User: The target is a J517_1871 family lipoprotein from Pseudomonas.

Target sequence: MRAIALFIAAATLAGCTMPFDDLRNNDFVSVQPQPAPSDIAGVWTGSAGPYLMTLIINSDGTGSHCYTWGESNVLERLKFDGNQVRIQDGSRLKVYRSGYQLIGQAPYTGSQPINFVQDSNLANASVYCAKNL

Starting antibody Fv, numbered sequentially along each chain: VH: DVQLQESGPSLVKPSQTLSLTCSVTGDFYFLSLWSWIRKFPGNRLEYMGYVDNKGKTKYNPSLKSRISITRDTSKNQYYLDLNSVTTEDTATYYCANDASPYWGQGTLVTVSA VL: DIVLTQSPATLSVTPGNSVSLSCRASQSVDKFLHWYQQKSHESPRLLIKAASMLESGIPSRFSGSGSGTDFTLSINSVETEDFGMYFCQQLYKKISTFGGGTKLEIK

The predicted pose of the binder on its target:
């Protein structure tokens, strides 16, 4: 018999946190979109160094996550689950308003938040994202 | 916030290897690139290269055979090695996190006989 | 290499007046351009990211505009603490490049 998954669970836990471990257990398909509050819904663009990211969060909780890193472009679906944006690749951002900004916080220890501004006309988005959203 | 601090020698002789350490403290972006940047006399800045969170590197082609950037995640440190230095490598060296960029204080390295 | 040309090299201004600094790229960098301020003996300080997005904690008198090859940093009503060097950086390529800088000095 083959196909038995490895369960080396406990030995890797003591003081060793691997970034993006939740991406290995991607449950995006099973996520049920929840209505997004009016101050969360919208079109949001934020910069994190070389990454320029745009979120479209529809009021029904569906949407798009687009980003550009240099010449690399990614367009994926997102779902709002009530407090997190769940991204098709399995990544997650907790989102909340702070003044005129939407703050996206990754669930990893030590991560810095991403600050998004309203961008309904996609004027701040990368060329790729402005064209393909 | 992330904080970065360069350390290493301030004087290196020609033909030797320049080795610097960047010590990292505080919070950081999960998409971080850990880079080295240098500022020459006369204010010209040069991006030297980076190492990512998975240990992958990319180097400025002008330095590609001389440069190595490595990371020790257990010490929250990353390193620059620049081989076969000349007086033209005299510069202030910065380590930086590219994501929301935070720069170290910079360390002046003089290459002189 | 993508060359960034900053102009003018030096800009003398009386506090209270407004100024604009130029950064021109040799090829399109989309919106992947940062603006920094650097004062003597300090690390560069990010002002504007992605051409026009003001960094948190930076005064609103700073603004950025442009896309592609032509970019502008504007300072509305310059204050005495604004004097120093200003650099642009492109991040369109994974190995980025910097402009030569503009020195903003008191007139």
């Amino acid at each position: 018999m083959r196909a038995i998954a490895l369960f080396i669970a406990a030995a890797t836990l003591a003081g060793c946190t691997m970034p993006f471990d939740d991406l290995r257990n991607n449950d995006f398909v099973s996520v049920q979109p929840q209505p997004a509050p009016s101050d969360i819904a919208g079109v949001w663009t934020g910069s994190a160094g070389p990454y320029l990211m745009t979120l479209i969060i529809n009021s029904d909780g569906t949407g798009s996550h687009c980003y550009t890193w240099g010449e690399s472009n990614v367009l994926e679906r997102l779902k709002f689950d009530g407090n997190q944006v769940r991204i098709q690749d399995g990544s997650r951002l907790k989102v909340y308003r702070s003044g005129y900004q939407l703050i996206g916080q990754a669930p990893y220890t030590g991560s810095q938040p991403i600050n998004f501004v309203q961008d309904s006309n996609l004027a701040n988005a990368s060329v790729y994202c402005a064209k393909n959203l | 916030d992330v904080q970065l601090q360069e350390s290493g020698p301030s004087l290196v002789k020609p033909s030797q290897t320049l080795s610097l350490t960047c010590s990292v403290t505080g919070d950081f972006y999960f998409l971080s690139l850990w880079s080295w940047i240098r500022k020459f006399p006369g204010n010209r800045l040069e991006y030297m290269g980076y190492v990512d969170n998975k240990g992958k590197t990319k180097y400025n082609p002008s330095l590609k055979s001389r440069i190595s950037i490595t990371r020790d995640t257990s010490k929250n440190q990353y390193y620059l090695d620049l081989n076969s230095v000349t007086t033209e490598d005299t510069a202030t060296y910065y380590c930086a996190n590219d994501a929301s960029p935070y720069w170290g204080q910079g360390t002046l390295v003089t290459v002189s006989a | 290499d993508i060359v960034l040309t900053q102009s003018p090299a030096t800009l003398s201004v009386t506090p209270g007046n407004s100024v604009s600094l130029s950064c021109r790229a040799s090829q399109s960098v989309d919106k992947f351009l940062h603006w920094y301020q650097q004062k003597s003996h300090e690390s560069p300080r990010l002002l504007i990211k992605a051409a026009s997005m003001l960094e948190s904690g930076i005064p609103s008198r700073f603004s950025g505009s442009g896309s592609g090859t032509d970019f502008t940093l504007s300072i509305n009503s310059v204050e005495t603490e604004d004097f120093g060097m200003y650099f642009c950086q492109q991040l369109y390529k994974k190995i980025s490049t910097f402009g030569g800088g503009t020195k903003l000095e008191i007139k």

Reply: All structures and binding effects discussed here are computed predictions, not measurements.

User: What happens in the first step, VH Leu31 to Tyr?

Reply: Computed binding stays about level. In CDR-H1, leucine rests against target Tyr51, while the larger tyrosine also reaches target Met53. The extra contact brings no clear benefit, so the starting design remains the template for further replacements.

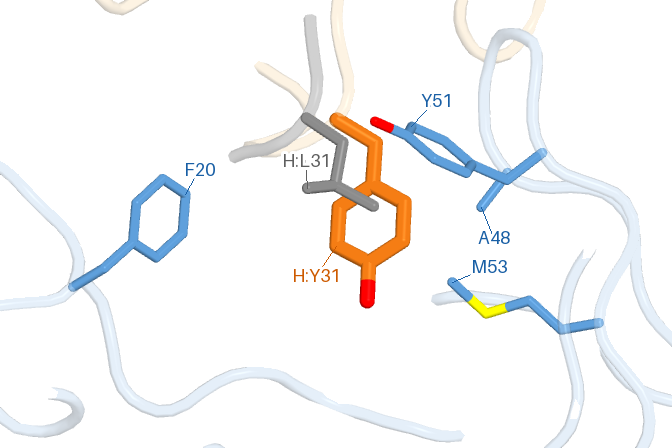
VH Leu31 to Tyr, with the old side chain gray, the new one orange, and target Phe20, Ala48, Tyr51 and Met53 blue. Dashes in these pictures mark polar contacts in a single prediction; the text follows the consensus of the predictions, so the two can differ.

User: What about VH Leu33 to Val with VL Asp30 to Ser?

Reply: The modelled interaction gets weaker, and the pair is dropped. VH Leu33 in CDR-H1 touches target Trp69. VL Asp30 in CDR-L1 lies against target Ser126 and Val127 and hydrogen-bonds to the latter's backbone. Shorter side chains may not reach these partners, but the variant cannot be placed reliably, and neither replacement can be singled out.

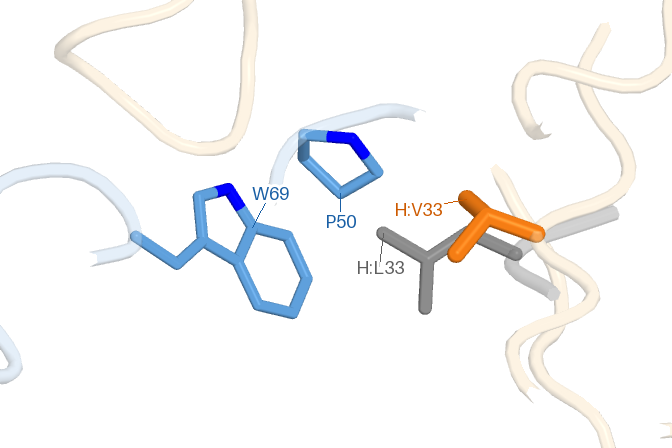
VH Leu33 to Val beside target Pro50 and Trp69.

User: And VL Tyr92 to Phe with VL Lys93 to Val, in CDR-L3?

Reply: This is expected to reduce affinity, so the template stays. Both original residues meet target Glu71, the lysine through a salt bridge. Valine has no charge and phenylalanine no hydroxyl, which plausibly makes them poorer neighbours for an acidic side chain, though their contacts are uncertain.

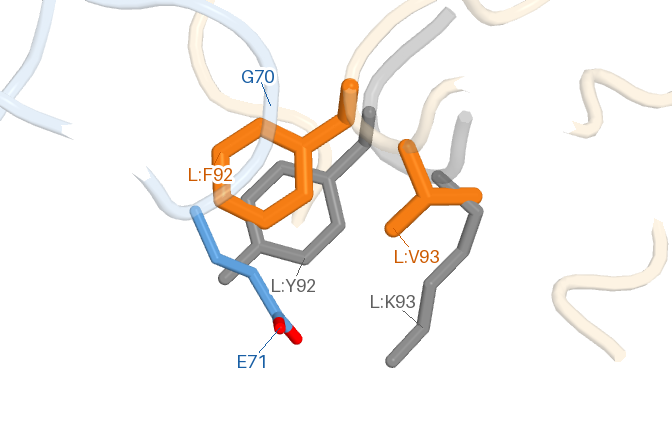
VL Tyr92 to Phe and Lys93 to Val, overlaid on the template pose near target Gly70 and Glu71.

User: How does VL Ser56 to Arg with VL Leu91 to Phe fare?

Reply: Computed binding goes down, and neither is kept. VL Ser56 in CDR-L2 has no consistent target partner, and VL Leu91 in CDR-L3 only grazes target Gly49 and Gly70. With no dependable model of the new complex, the contacts do not explain the loss.

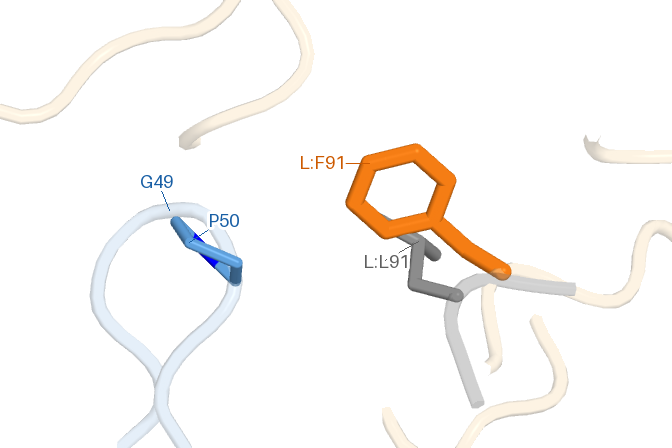
VL Leu91 to Phe near target Gly49 and Pro50.

User: What comes of VH Phe30 to Asn with VH Ala99 to Gly?

Reply: The modelled interaction gets much stronger, and this becomes the template. In CDR-H1, Phe30 lies against target Phe20, Ala106 and Tyr108. Asparagine instead meets the polar target residues Ser111 and Gln112, hydrogen-bonding to the Gln112 backbone. In CDR-H3, Ala99 shares a backbone hydrogen bond with target Gly49, whereas the new glycine only brushes it.

The binder also shifts. VH Tyr29 gains contact with target Tyr108 and Gly110, including a backbone hydrogen bond to Gly110, while VH Leu31 leaves target Tyr51. The gain may come from this reseating, but neither replacement can take sole credit.

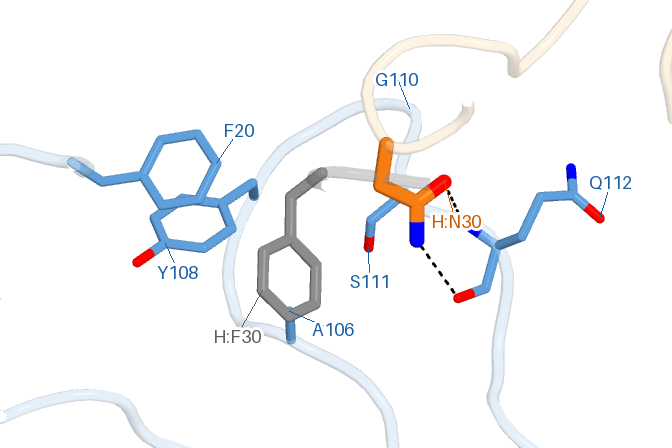
VH Phe30 to Asn among target Phe20, Ala106, Tyr108, Ser111 and Gln112.

User: On that template, what about VH Asp27 to Thr with VL Asp30 to Ser?

Reply: They are expected to hurt badly and are discarded. VH Asp27 in CDR-H1 touches target Gly110 and makes a backbone hydrogen bond to target Gln112, while VL Asp30 still engages target Ser126 and Val127. Either site could be disturbed, as the variant's placement is unresolved.

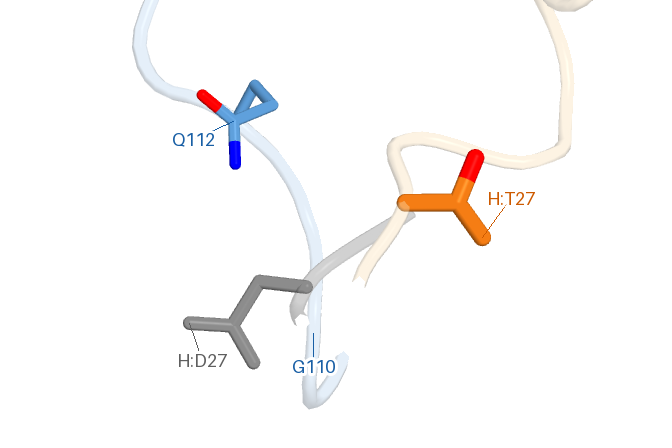
VH Asp27 to Thr, overlaid on the template pose beside target Gly110 and Gln112.

User: What does VL Met53 to Thr do?

Reply: Computed binding goes down sharply, leaving the template unchanged. This CDR-L2 methionine stretches across target Thr45, Gly46 and Asn124. Threonine is shorter and branches near the backbone, so it probably cannot cover that surface, although no reliable structure confirms this.

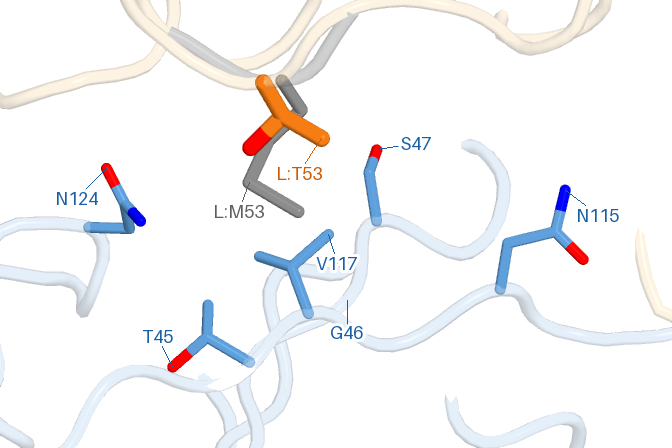
VL Met53 to Thr, overlaid on the template pose near target Thr45, Gly46 and Asn124.

User: And VH Tyr29 to Ser?

Reply: The modelled interaction gets far weaker, so tyrosine stays. It sits against target Tyr108 and Gly110 and shares a backbone hydrogen bond with Gly110. Serine could in principle keep that bond, which suggests the ring matters in this template. Where serine would sit is unclear.

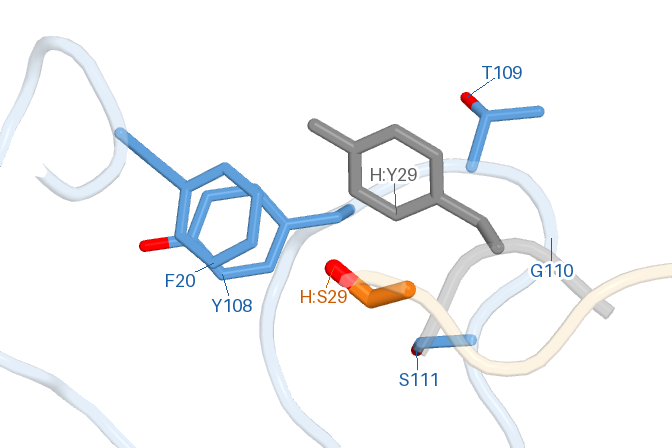
VH Tyr29 to Ser, overlaid on the template pose near target Tyr108 and Gly110.

User: How about VL Asp30 to Leu?

Reply: That is expected to reduce affinity greatly and is not adopted. Leucine's side chain cannot reproduce aspartate's hydrogen bond to the target Val127 backbone, and it puts a hydrophobic group beside target Ser126. The new geometry is uncertain, but this lone replacement suggests that the polar contact matters.

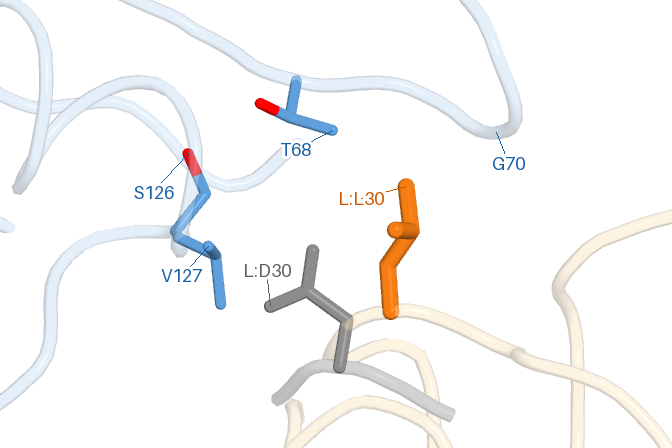
VL Asp30 to Leu near target Thr68, Gly70, Ser126 and Val127.

User: What happens with VL Phe32 to Trp?

Reply: Computed binding goes down steeply, and the template keeps phenylalanine. Its ring, in CDR-L1, nestles against target Leu52 and Thr68. Tryptophan may be too bulky for that space, though the prediction offers no trustworthy arrangement to inspect.

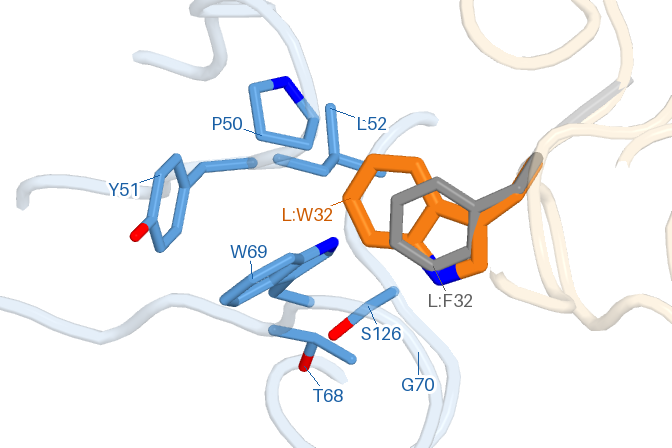
VL Phe32 to Trp, overlaid on the template pose near target Leu52, Thr68 and Trp69.

User: And VH Asn30 to Thr?

Reply: It is expected to hurt, so asparagine stays. Threonine touches and hydrogen-bonds to target Tyr108 in place of asparagine's contacts with target Ser111 and Gln112. The binder shifts, and VH Tyr29 trades target Tyr108 and Gly110, backbone bond included, for target Gln112. The new contacts apparently do not repay those lost.

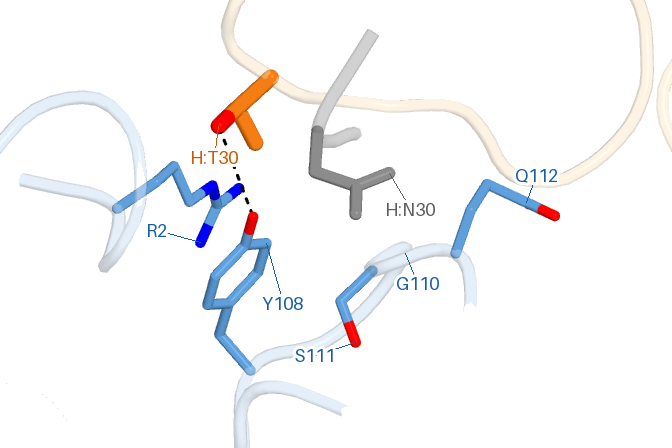
VH Asn30 to Thr near target Tyr108, Gly110, Ser111 and Gln112.

User: What about VH Asn53 to His with VL Leu91 to Tyr?

Reply: Computed binding goes up, and both enter the template. Neither residue at VH position 53, in CDR-H2, holds a lasting target contact, and by this step neither does VL Leu91. The new tyrosine leans on target Pro50 and makes a backbone hydrogen bond to target Trp69. As the binder shifts, VH Asp27 loses its bond to target Gln112, and VH Tyr29 loses target Tyr108 and its bond to target Gly110.

Aromatic rings often pair well with proline, which may contribute. However, phenylalanine here belongs to an earlier losing pair, and neither step isolates the ring's effect.

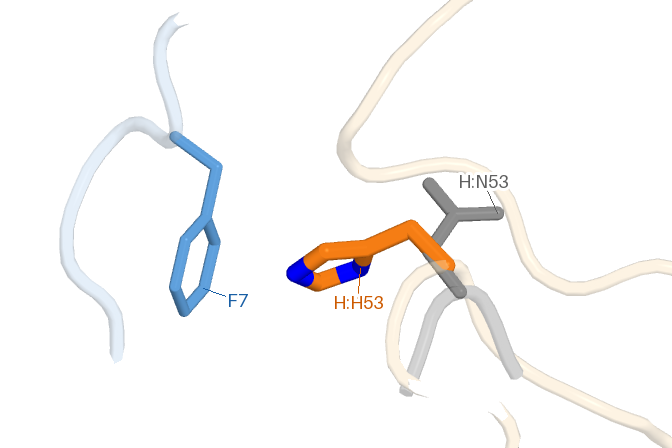
VH Asn53 to His, shown with target Phe7.

User: What does VL Met53 to Phe do?

Reply: It is expected to enhance affinity and is carried forward. Methionine at this stage touches target Thr45 and Gly46. Phenylalanine keeps those and adds target Leu52, Val117 and Asn124, while VL Lys31 gains a hydrogen bond to the target Ala125 backbone. The broad ring seems to cover this partly hydrophobic surface more fully.

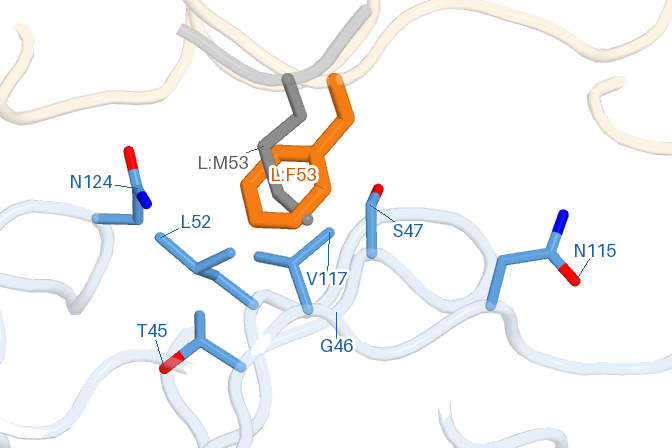
VL Met53 to Phe among target Thr45, Gly46, Leu52, Val117 and Asn124.

User: And VL Phe32 to Trp with VL Phe53 to Val?

Reply: The modelled interaction gets much weaker, so both phenylalanines stay. VL Phe32 now contacts target Leu52, Thr68, Trp69 and Gly70, where tryptophan may again crowd the fit. Valine probably cannot span the surface under VL Phe53. The variant has no dependable placement, and since tryptophan alone fares badly earlier, valine's share is unknown.

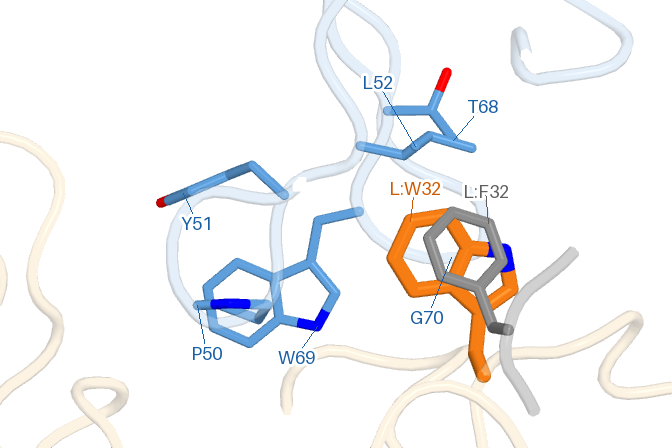
VL Phe32 to Trp near target Leu52, Thr68, Trp69 and Gly70.

User: How does VL Lys31 to Asp with VL Lys49 to Tyr fare?

Reply: Computed binding goes far down, and the pair is set aside. VL Lys31 in CDR-L1 runs along target Leu52 and Asn124 and hydrogen-bonds to the backbone of target Ala123 and Ala125. Framework VL Lys49 touches target Ser47. Aspartate lacks lysine's reach and donor group, and tyrosine may fit poorly, but both explanations are inferences without a reliable new structure.

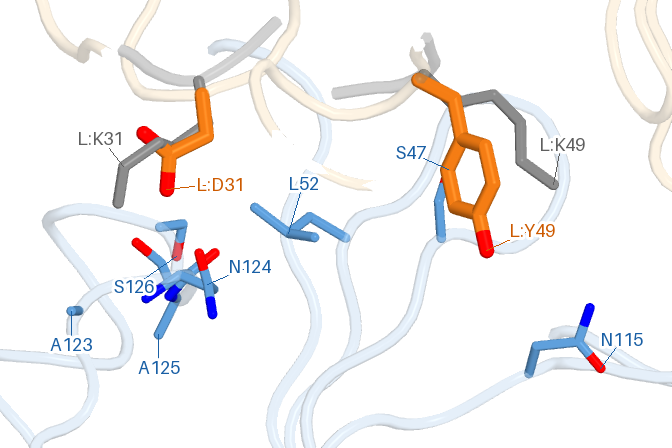
VL Lys31 to Asp and Lys49 to Tyr, overlaid on the template pose near target Ser47, Leu52, Ala123, Asn124 and Ala125.

User: Which design comes out best, and what does this target want?

Reply: The best carries VH Phe30 to Asn, Asn53 to His and Ala99 to Gly, plus VL Met53 to Phe and Leu91 to Tyr. Its predicted binding is far stronger than the starting design's, and its interface is confidently modelled.

Final design: VH: DVQLQESGPSLVKPSQTLSLTCSVTGDFYNLSLWSWIRKFPGNRLEYMGYVDHKGKTKYNPSLKSRISITRDTSKNQYYLDLNSVTTEDTATYYCANDGSPYWGQGTLVTVSA VL: DIVLTQSPATLSVTPGNSVSLSCRASQSVDKFLHWYQQKSHESPRLLIKAASFLESGIPSRFSGSGSGTDFTLSINSVETEDFGMYFCQQYYKKISTFGGGTKLEIK

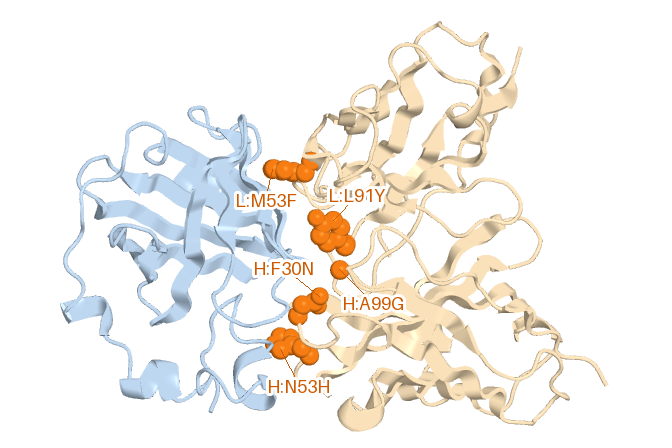
The final complex, with the target pale blue, the binder pale orange and the changed side chains as orange spheres.

The predictions favor an interface carried mainly by VL, with aromatic rings of suitable size: VL Phe32 against target Leu52 and Thr68 through Gly70, VL Phe53 over target Thr45, Leu52 and Val117, and possibly VL Tyr91 on target Pro50. Around these they favor polar partners: VL Asp30 and Lys31 for the target backbone, VL Ser52 for a hydrogen bond to target Asn124, and positive VL Lys93 for target Glu71. VH adds Asp27 against target Gly110 and hydrophobic Leu33 against target Trp69. VH Tyr29 and Asn30 are favored in an intermediate template, though they are not among the final contacts.

The predictions argue against tryptophan at VL 32, leucine at VL 30 and short branched side chains at VL 53. Less certainly, because those replacements come in pairs, they also discourage giving up the lysines at VL 31 and 93.